# Minibinder mutations against a DUF2268 putative protease

The target was the DUF2268 domain-containing putative Zn-dependent protease of Ruminococcus gnavus.

Target sequence: MIYKWPNEYTLSHLHVALAHETNHNVRFQFIKWKNDITLGEMIVNEGLAENFATFLYGEDKAGPWVTKTDIETLNEYIKPIIRDGLNVQGLENLNAYLYGDEMAALQNYPQVGLPYCSGYACGYHLIKHYLQKTGKNIVEATLLPAKEILDATEDFWNE

Starting minibinder: MSKKEKEIDISKEFIELLIKLNKEAGEIFRKVLKGEDPEEVEEGLIELIDIVAEEAEKLFKEEEQ

A model of the two together, with the target as the first chain:
């Protein structure tokens, strides 16, 4: 959701942002939001939205939450922490997993040892792995329960 | 009309565009459930999003003038 008047960069990338956000909205038309949403469910939601946007408009349109995280850091550092937290609930507890410790600290939320937007980067690669493994199109995947996606991608966490 | 009142009106128009986008995108996604080709659904989504983004860009650029 845009809460401030967009600058020129935002205006030139508005279609990408709209794709990301409308994917969330459409998914919640089919998959009911629950107040007890887990980290695993949340990273699936974010990964679907980012993959939808980059599928429509190109991987070069992926946000900094993806592009600033190299694969070595994801596999060796981020994945073990997020895997251990997949069943964490409570939006205050999810904050550091999704946005990183620095953002969580600014809001006095618990810290978990993660860098900038680790959950978003992890979710992007989790869904990309799912799509490659299953051959499903991102439009089809957007309509699937998070549990189905997570159950099909247990191998992702061992890379 | 004051600058603040104009910005509020444009924000309301942008929100209305988002509501329309989300409703129409949902209808296009439902075509996948009916067995329509996902690639054709993707093309429809690109067309919809591009149109809405162009309309939104015009709204925000109008305020700058």
């Amino acid at each position: 959701m845009i809460y401030k008047w967009p600058n020129e960069y935002t205006l030139s990338h508005l279609h990408v942002a709209l794709a990301h956000e409308t994917n969330h909205n459409v998914r919640f038309q089919f998959i009911k939001w629950k107040n007890d949403i887990t980290l695993g469910e949340m990273i699936v939601n974010e990964g679907l939205a980012e993959n939808f946007a980059t599928f429509l408009y190109g991987e070069d349109k992926a946000g900094p939450w993806v592009t600033k995280t190299d694969i070595e850091t994801l596999n060796e550092y981020i994945k073990p922490i997020i895997r251990d937290g997949l069943n964490v609930q409570g939006l205050e507890n999810l904050n550091a997993y999704l946005y990183g410790d620095e953002m969580a600290a600014l809001q006095n939320y618990p810290q978990v040892g993660l860098p900038y937007c680790s959950g978003y980067a992890c979710g992007y690669h989790l869904i990309k792995h799912y799509l490659q493994k299953t051959g499903k199109n991102i439009v089809e995947a957007t309509l699937l329960p998070a549990k189905e996606i997570l159950d099909a991608t247990e191998d992702f966490w061992n890379e | 009309m004051s600058k603040k009142e104009k910005e509020i009106d444009i924000s309301k128009e942008f929100i209305e565009l988002l509501i329309k986008l989300n409703k129409e995108a949902g209808e296009i996604f439902r075509k996948v459930l009916k067995g329509e080709d996902p690639e054709e659904v993707e093309e429809g989504l690109i067309e919809l999003i591009d149109i809405v983004a162009e309309e939104a860009e015009k709204l925000f650029k109008e305020e700058e003038q």

All structures and binding effects were predicted rather than measured, and could be mistaken.

## Trial 1: L21K + F29V

With L21K + F29V, the binder was predicted to hold the target far less firmly, and the starting design remained the incumbent. On binder helix 1, Leu21 had rested against target Leu18 and Thr22, and Phe29 against target Val26, Phe52, Val139, Thr142 and Leu143. The variant could not be placed reliably. Adding charge to one largely nonpolar contact and shrinking another were both plausible causes.

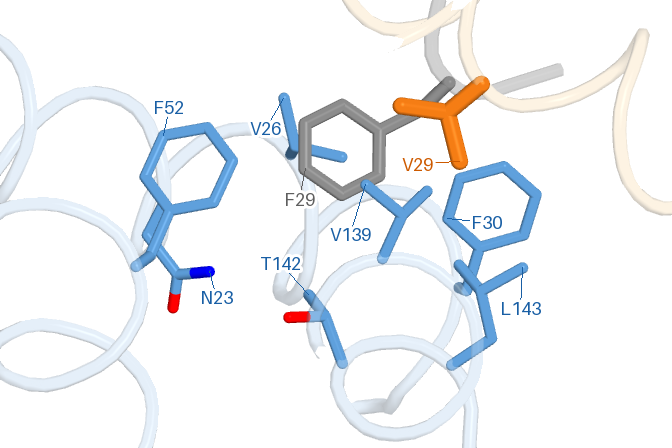
F29V near target Val26, Phe52, Val139 and Leu143, with the old side chain gray, the new one orange and target residues blue. Each close-up shows one of several predicted models, with close polar atoms joined by dashes; only those that persist from model to model count as bonds in the text.

## Trial 2: I46K + A53S

I46K + A53S was predicted to bind more tightly and became the incumbent. On binder helix 2, Ile46 had touched target Leu56, whereas Lys46 also reached Tyr57, probably through its long hydrocarbon stem. Ser53 kept alanine's contact with target His15. The hydrogen bond from binder Asn22 to target Thr22 disappeared. Neither mutation could be credited alone.

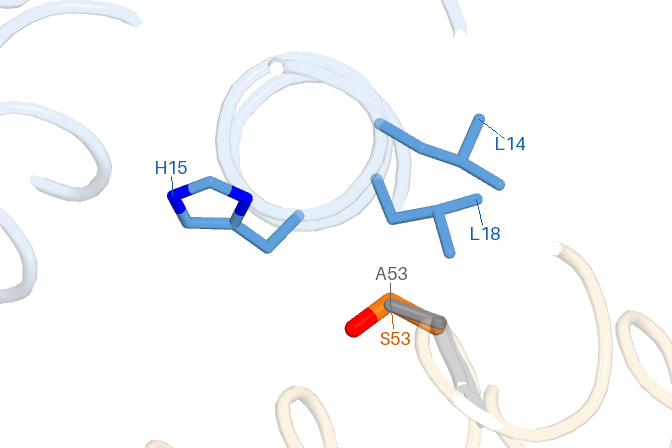
A53S beside target Leu14, His15 and Leu18.

## Trial 3: E42A + E64S

For E42A + E64S, predicted affinity went up, making this variant the incumbent. Binder Glu42, on helix 2, had touched target Leu56 and hydrogen-bonded to Asn137, while Ala42 sat against Phe55. Position 64 made no lasting contact with either side chain, and the binder's Asn22 bond returned. Removing a carboxylate from a mostly hydrophobic patch may have helped, although E42A was not isolated.

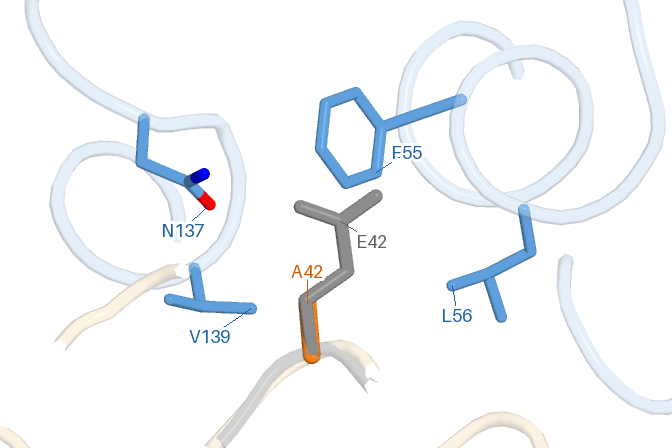
E42A beside target Phe55, Leu56, Asn137 and Val139.

## Trial 4: E57K + E63L

Predicted affinity after E57K + E63L was essentially unchanged, and the incumbent was retained. Late in binder helix 2, Lys57 kept glutamate's contact with target Leu11, hydrogen-bonded to its backbone and reached Leu14. Leu63, like Glu63, lay against target Trp5. Binder Glu7 and Ser53 gained hydrogen bonds while Asn22 lost its bond to target Thr22, with no evident net benefit.

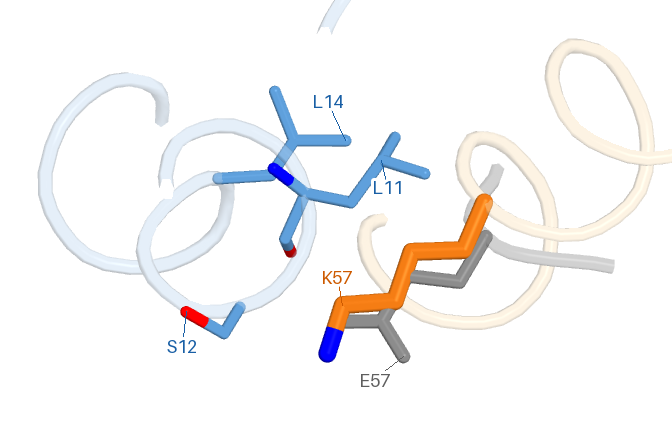
E57K beside target Leu11, Ser12 and Leu14.

## Trial 5: F14Y + A25F

With F14Y + A25F, the modelled binder held the target far less firmly and was discarded. On helix 1, binder Phe14 had grazed target Leu14 and Leu18, but Tyr14 made no stable contact. Ala25 had only brushed target Thr22 and Val26. The much larger Phe25 pressed against Thr22, and binder Leu21 lost both its partners. The new ring may have wedged this region apart, though the tyrosine hydroxyl could also have contributed.

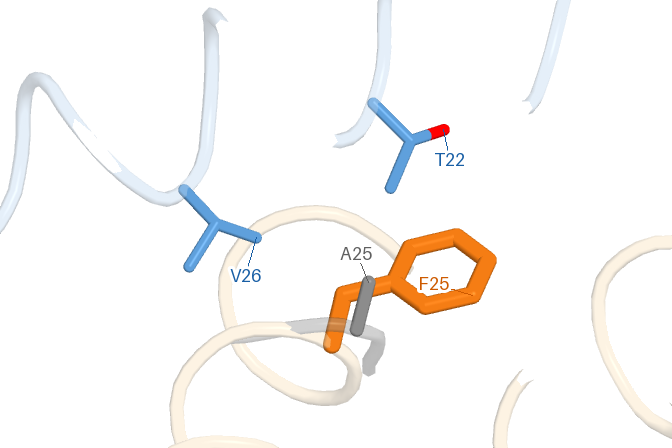
A25F beside target Thr22 and Val26.

## Trial 6: K61R + E63L

K61R + E63L was predicted to bind on a par with the incumbent and was not adopted. Near the binder's C-terminus, Lys61 had lacked a consistent partner, whereas Arg61 formed a salt bridge with target Glu8 and touched Leu11. Leu63 stayed on target Trp5. Peripheral ion pairs compete with water, which may explain the absence of a gain.

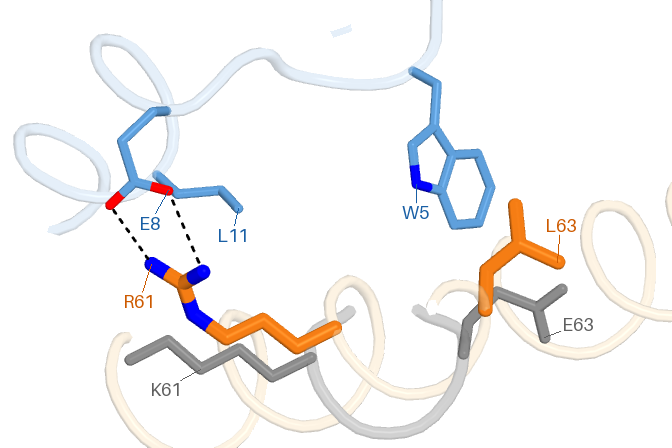
K61R and E63L beside target Trp5, Glu8 and Leu11.

## Trial 7: L33K + K61R

For L33K + K61R, predicted affinity stayed level, leaving the incumbent in place. Late in binder helix 1, Lys33 preserved leucine's contacts with target Phe30 and Leu143, and Arg61 again paired with target Glu8. Lysine probably covered the nonpolar surface with its stem while keeping its charge solvated.

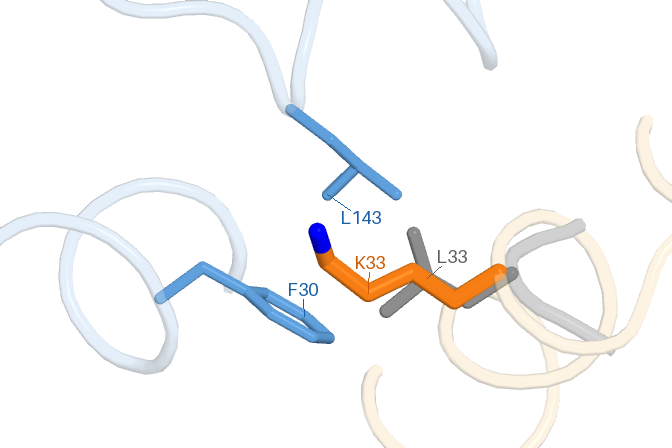
L33K beside target Phe30 and Leu143.

## Trial 8: E47N + E63L

Computed affinity after E47N + E63L was about the same, so neither mutation was kept. Position 47 on binder helix 2 did not engage the target as glutamate or asparagine. Leu63 again replaced glutamate against target Trp5, and greater hydrophobicity there brought no apparent advantage.

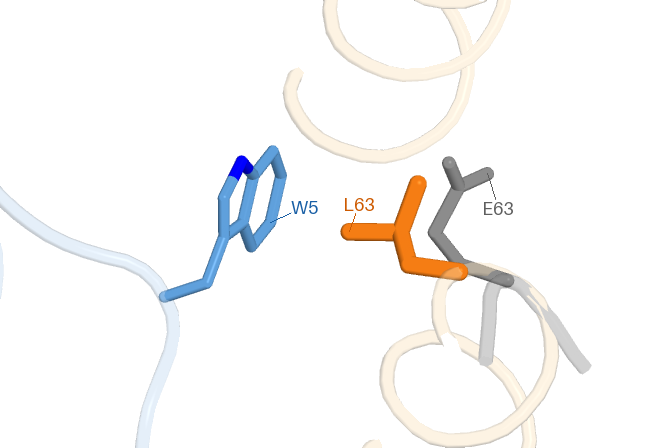
E63L beside target Trp5.

## Trial 9: I10L + N22H

With I10L + N22H, the binder was expected to hold the target about as firmly, and the incumbent stood. On binder helix 1, Leu10 took over isoleucine's contact with target Trp5. His22 retained asparagine's contact with target Asn25 and the backbone hydrogen bond with Gln29, but not the bond to Thr22. That bond had also vanished in trials 4 to 8 and appeared dispensable. Binder Leu21 lost its contacts too, so their loss alone did not explain trial 5.

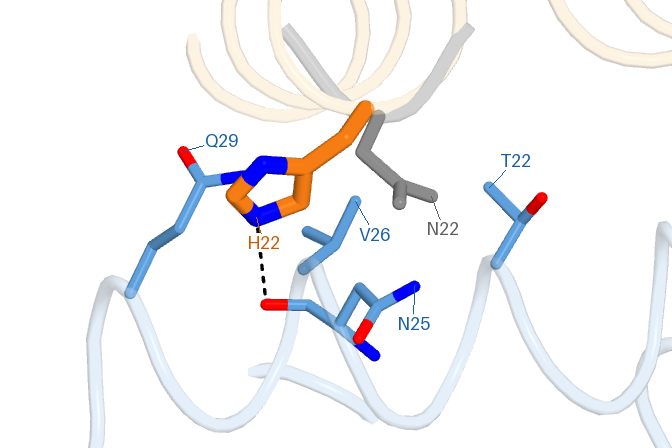
N22H beside target Thr22, Asn25, Val26 and Gln29.

## Trial 10: L21F + A42L

L21F + A42L was predicted to bind far more loosely than the incumbent and was dropped. Binder Phe21 touched target Thr22 but lost leucine's contact with Leu18. Where binder Ala42 had met only target Phe55, Leu42 also reached Phe52, Leu56, Ile138 and Val139. Despite this broader contact, extra bulk at either site may have kept the helices from seating properly.

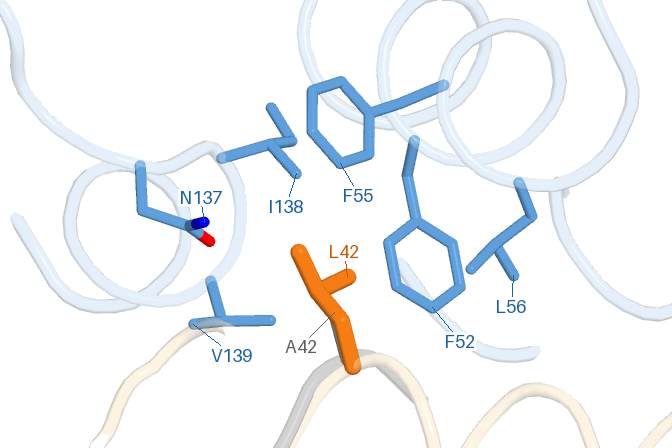
A42L among target Phe52, Phe55, Leu56, Ile138 and Val139.

## Trial 11: A42F + S53V

For A42F + S53V, predicted affinity fell sharply, and the incumbent was kept. Binder Phe42 added target Leu56 and Val139 to the Phe55 contact, and Val53 added target Leu14 to His15. Binder Val52 met target Leu18, while Leu21 lost its partners, suggesting a shifted fit. The results with glutamate, leucine and phenylalanine all fitted a preference for a small residue at position 42, although each involved a second mutation.

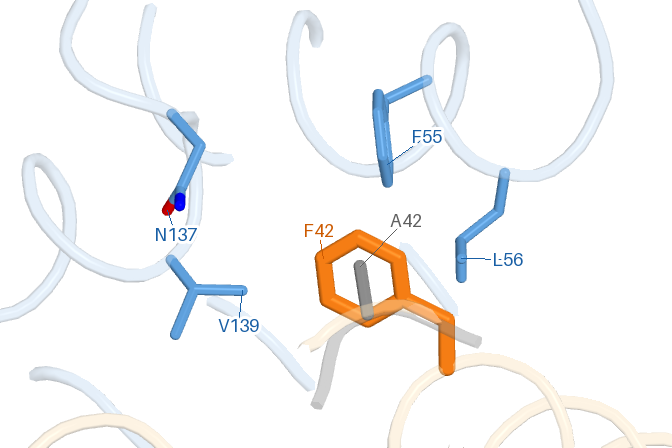
A42F beside target Phe55, Leu56, Asn137 and Val139.

## Trial 12: L45M + I49L

Predicted affinity after L45M + I49L was essentially unchanged, and the pair was not retained. In the middle of binder helix 2, Met45 kept leucine's contact with target Phe52. Leu49 preserved isoleucine's contacts with target Ala19 and Phe52 but exchanged His15 and Tyr57 for Leu18, which binder Leu21 released. This patch seemed to accept nonpolar side chains of similar size.

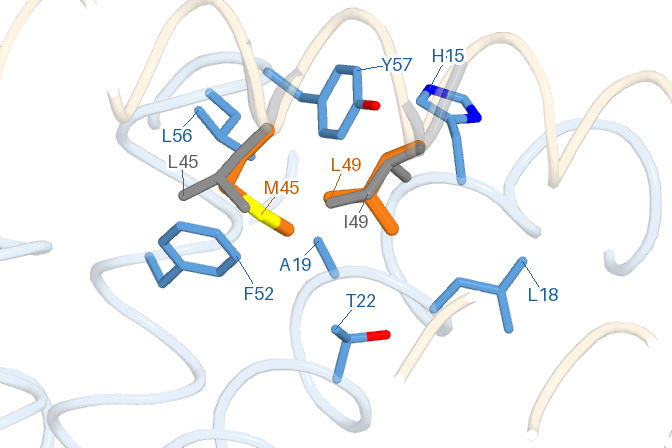
I49L and L45M near target His15, Leu18, Ala19, Phe52 and Tyr57.

## Trial 13: L18M + I49Y

With L18M + I49Y, the binder was predicted to hold the target less firmly and was set aside. On helix 1, binder Met18 settled against target Leu18, which the original leucine had only skimmed. Binder Tyr49 kept target Ala19 and Phe52, lost His15 and Tyr57, reached Leu56 and hydrogen-bonded to Thr22. A large ring with a hydroxyl may have suited this site less than isoleucine or leucine, but an effect of Met18 was not excluded.

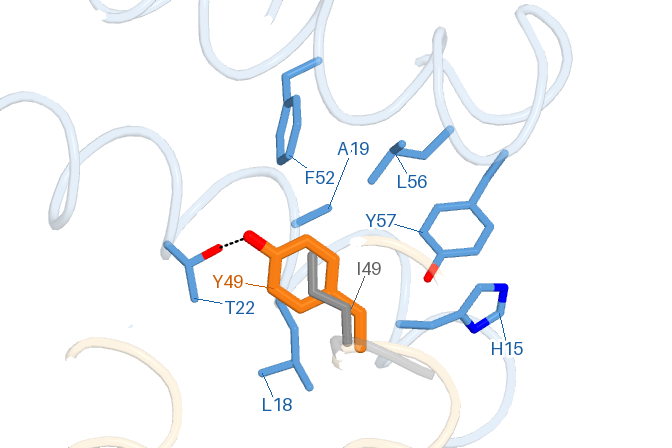
I49Y near target Ala19, Thr22, Phe52 and Leu56.

## Trial 14: L33R + F60M

L33R + F60M was predicted to bind comparably to the incumbent, which was retained. Binder Arg33 stayed on target Phe30 but lost Leu143. Near the end of helix 2, binder Phe60 had contacted target Trp5, Pro6 and Leu11, with a backbone hydrogen bond to Trp5. Met60 gave up Trp5 entirely and gained Leu14, suggesting that an aromatic ring was unnecessary there.

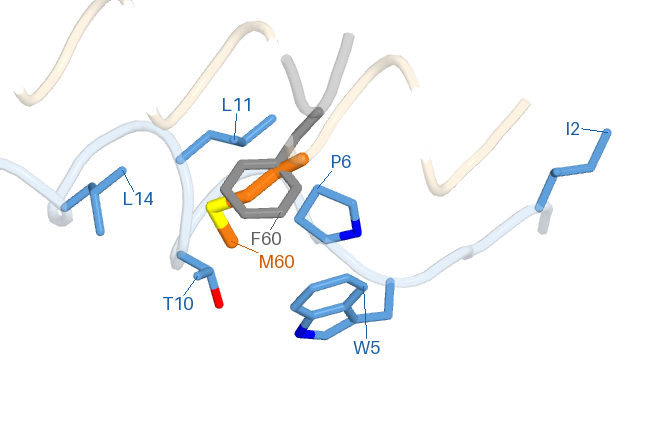
F60M near target Trp5, Pro6, Leu11 and Leu14.

## Trial 15: L21E + I49L

For L21E + I49L, predicted affinity dropped steeply, and the variant was discarded. No trustworthy binding arrangement emerged, so new contacts could not be assigned. Because Leu49 had been tolerated in trial 12, binder Glu21 was the likelier cause. A carboxylate would be costly to bury where Leu21 had met target Leu18 and Thr22.

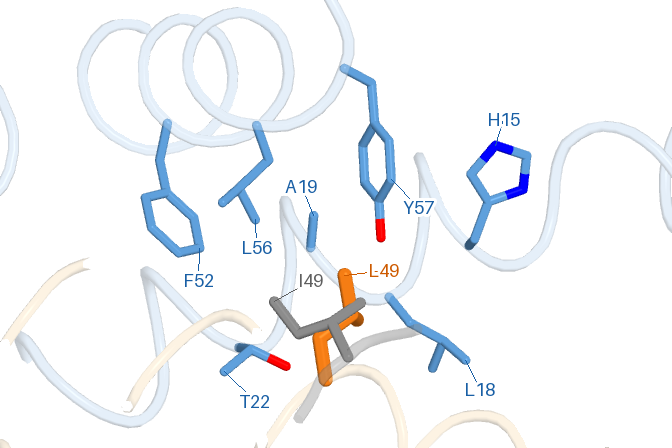
I49L near target His15, Leu18, Ala19, Phe52 and Tyr57.

## Trial 16: E39I + E63L

Computed affinity after E39I + E63L was about the same, and the incumbent remained. Early in binder helix 2, Glu39 had hydrogen-bonded to Asn137 in a target loop, which the nonpolar Ile39 merely brushed. Leu63 this time did not stay on target Trp5. Neither peripheral contact appeared important.

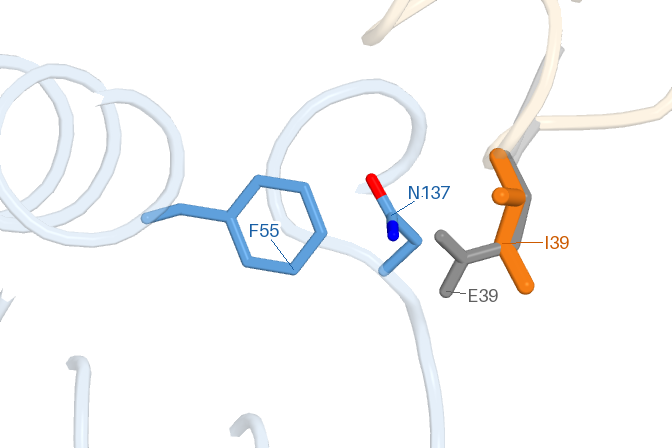
E39I beside target Phe55 and Asn137.

## Trial 17: D9Q + K46L

With D9Q + K46L, the modelled binder held the target just as firmly, without displacing the incumbent. Position 9 on binder helix 1 had no regular target partner before or after. Binder Leu46 matched lysine's contacts with target Leu56 and Tyr57, suggesting that nonpolar packing mattered more here than positive charge.

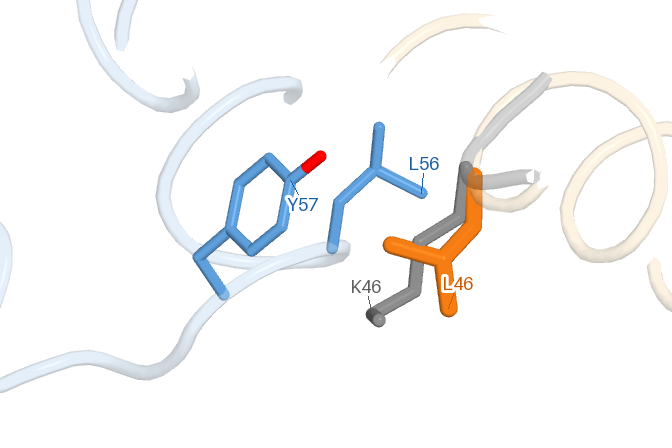
K46L beside target Leu56 and Tyr57.

## Trial 18: E39S + F60V

E39S + F60V was predicted to bind on a par with the incumbent and was not adopted. The short binder Ser39 lost glutamate's hydrogen bond to target Asn137, keeping only a glancing contact. Binder Val60 retained target Leu11 but lost Trp5 and Pro6. As in trial 14, packing against this target loop seemed to contribute little.

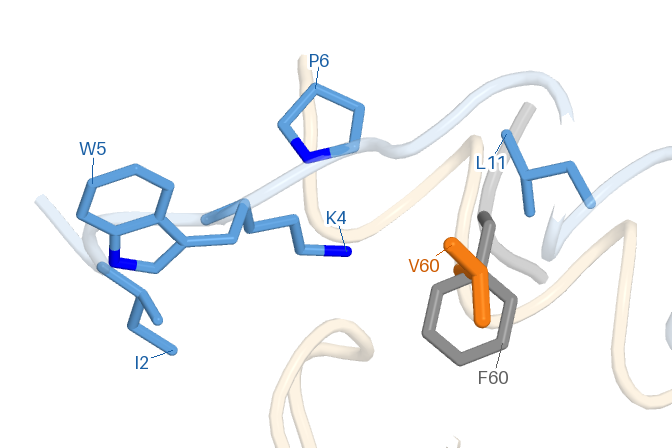
F60V near target Trp5, Pro6 and Leu11.

## Final design and target preferences

The best design came from trial 3 and carried E42A + I46K + A53S + E64S. It was predicted to bind far more tightly than the starting design, with a confidently modelled interface.

Final minibinder: MSKKEKEIDISKEFIELLIKLNKEAGEIFRKVLKGEDPEEVAEGLKELIDIVSEEAEKLFKEESQ

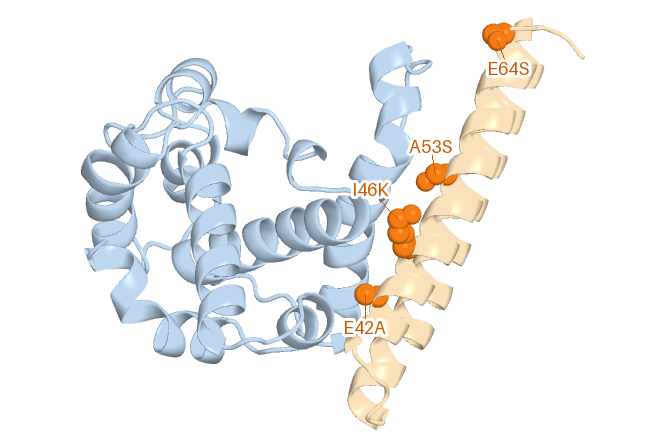
The whole final complex, with the target pale blue, the binder pale orange and side chains that differ from the start as orange spheres.

The predictions favored a closely fitted, largely nonpolar interface, although paired mutations left individual contributions uncertain. On binder helix 1, they supported leucine at 21 against target Leu18 and Thr22, a small residue at 25, and phenylalanine at 29 against target Val26, Phe52, Val139 and Leu143. On helix 2, they favored alanine at 42 beside target Phe55, medium-sized nonpolar residues at 45 and 49 against Phe52, lysine or leucine at 46 across Leu56 and Tyr57, and a small residue such as serine at 53 beside His15.

Binder positions 33, 39, 57, 60, 61 and 63 tolerated change, and added polar bonds at the periphery brought no predicted gain. The changes to avoid, on these predictions, were charge or an aromatic ring at 21, shrinking Phe29, and extra bulk at 25, 42, 49 or 53, even where it created new contacts.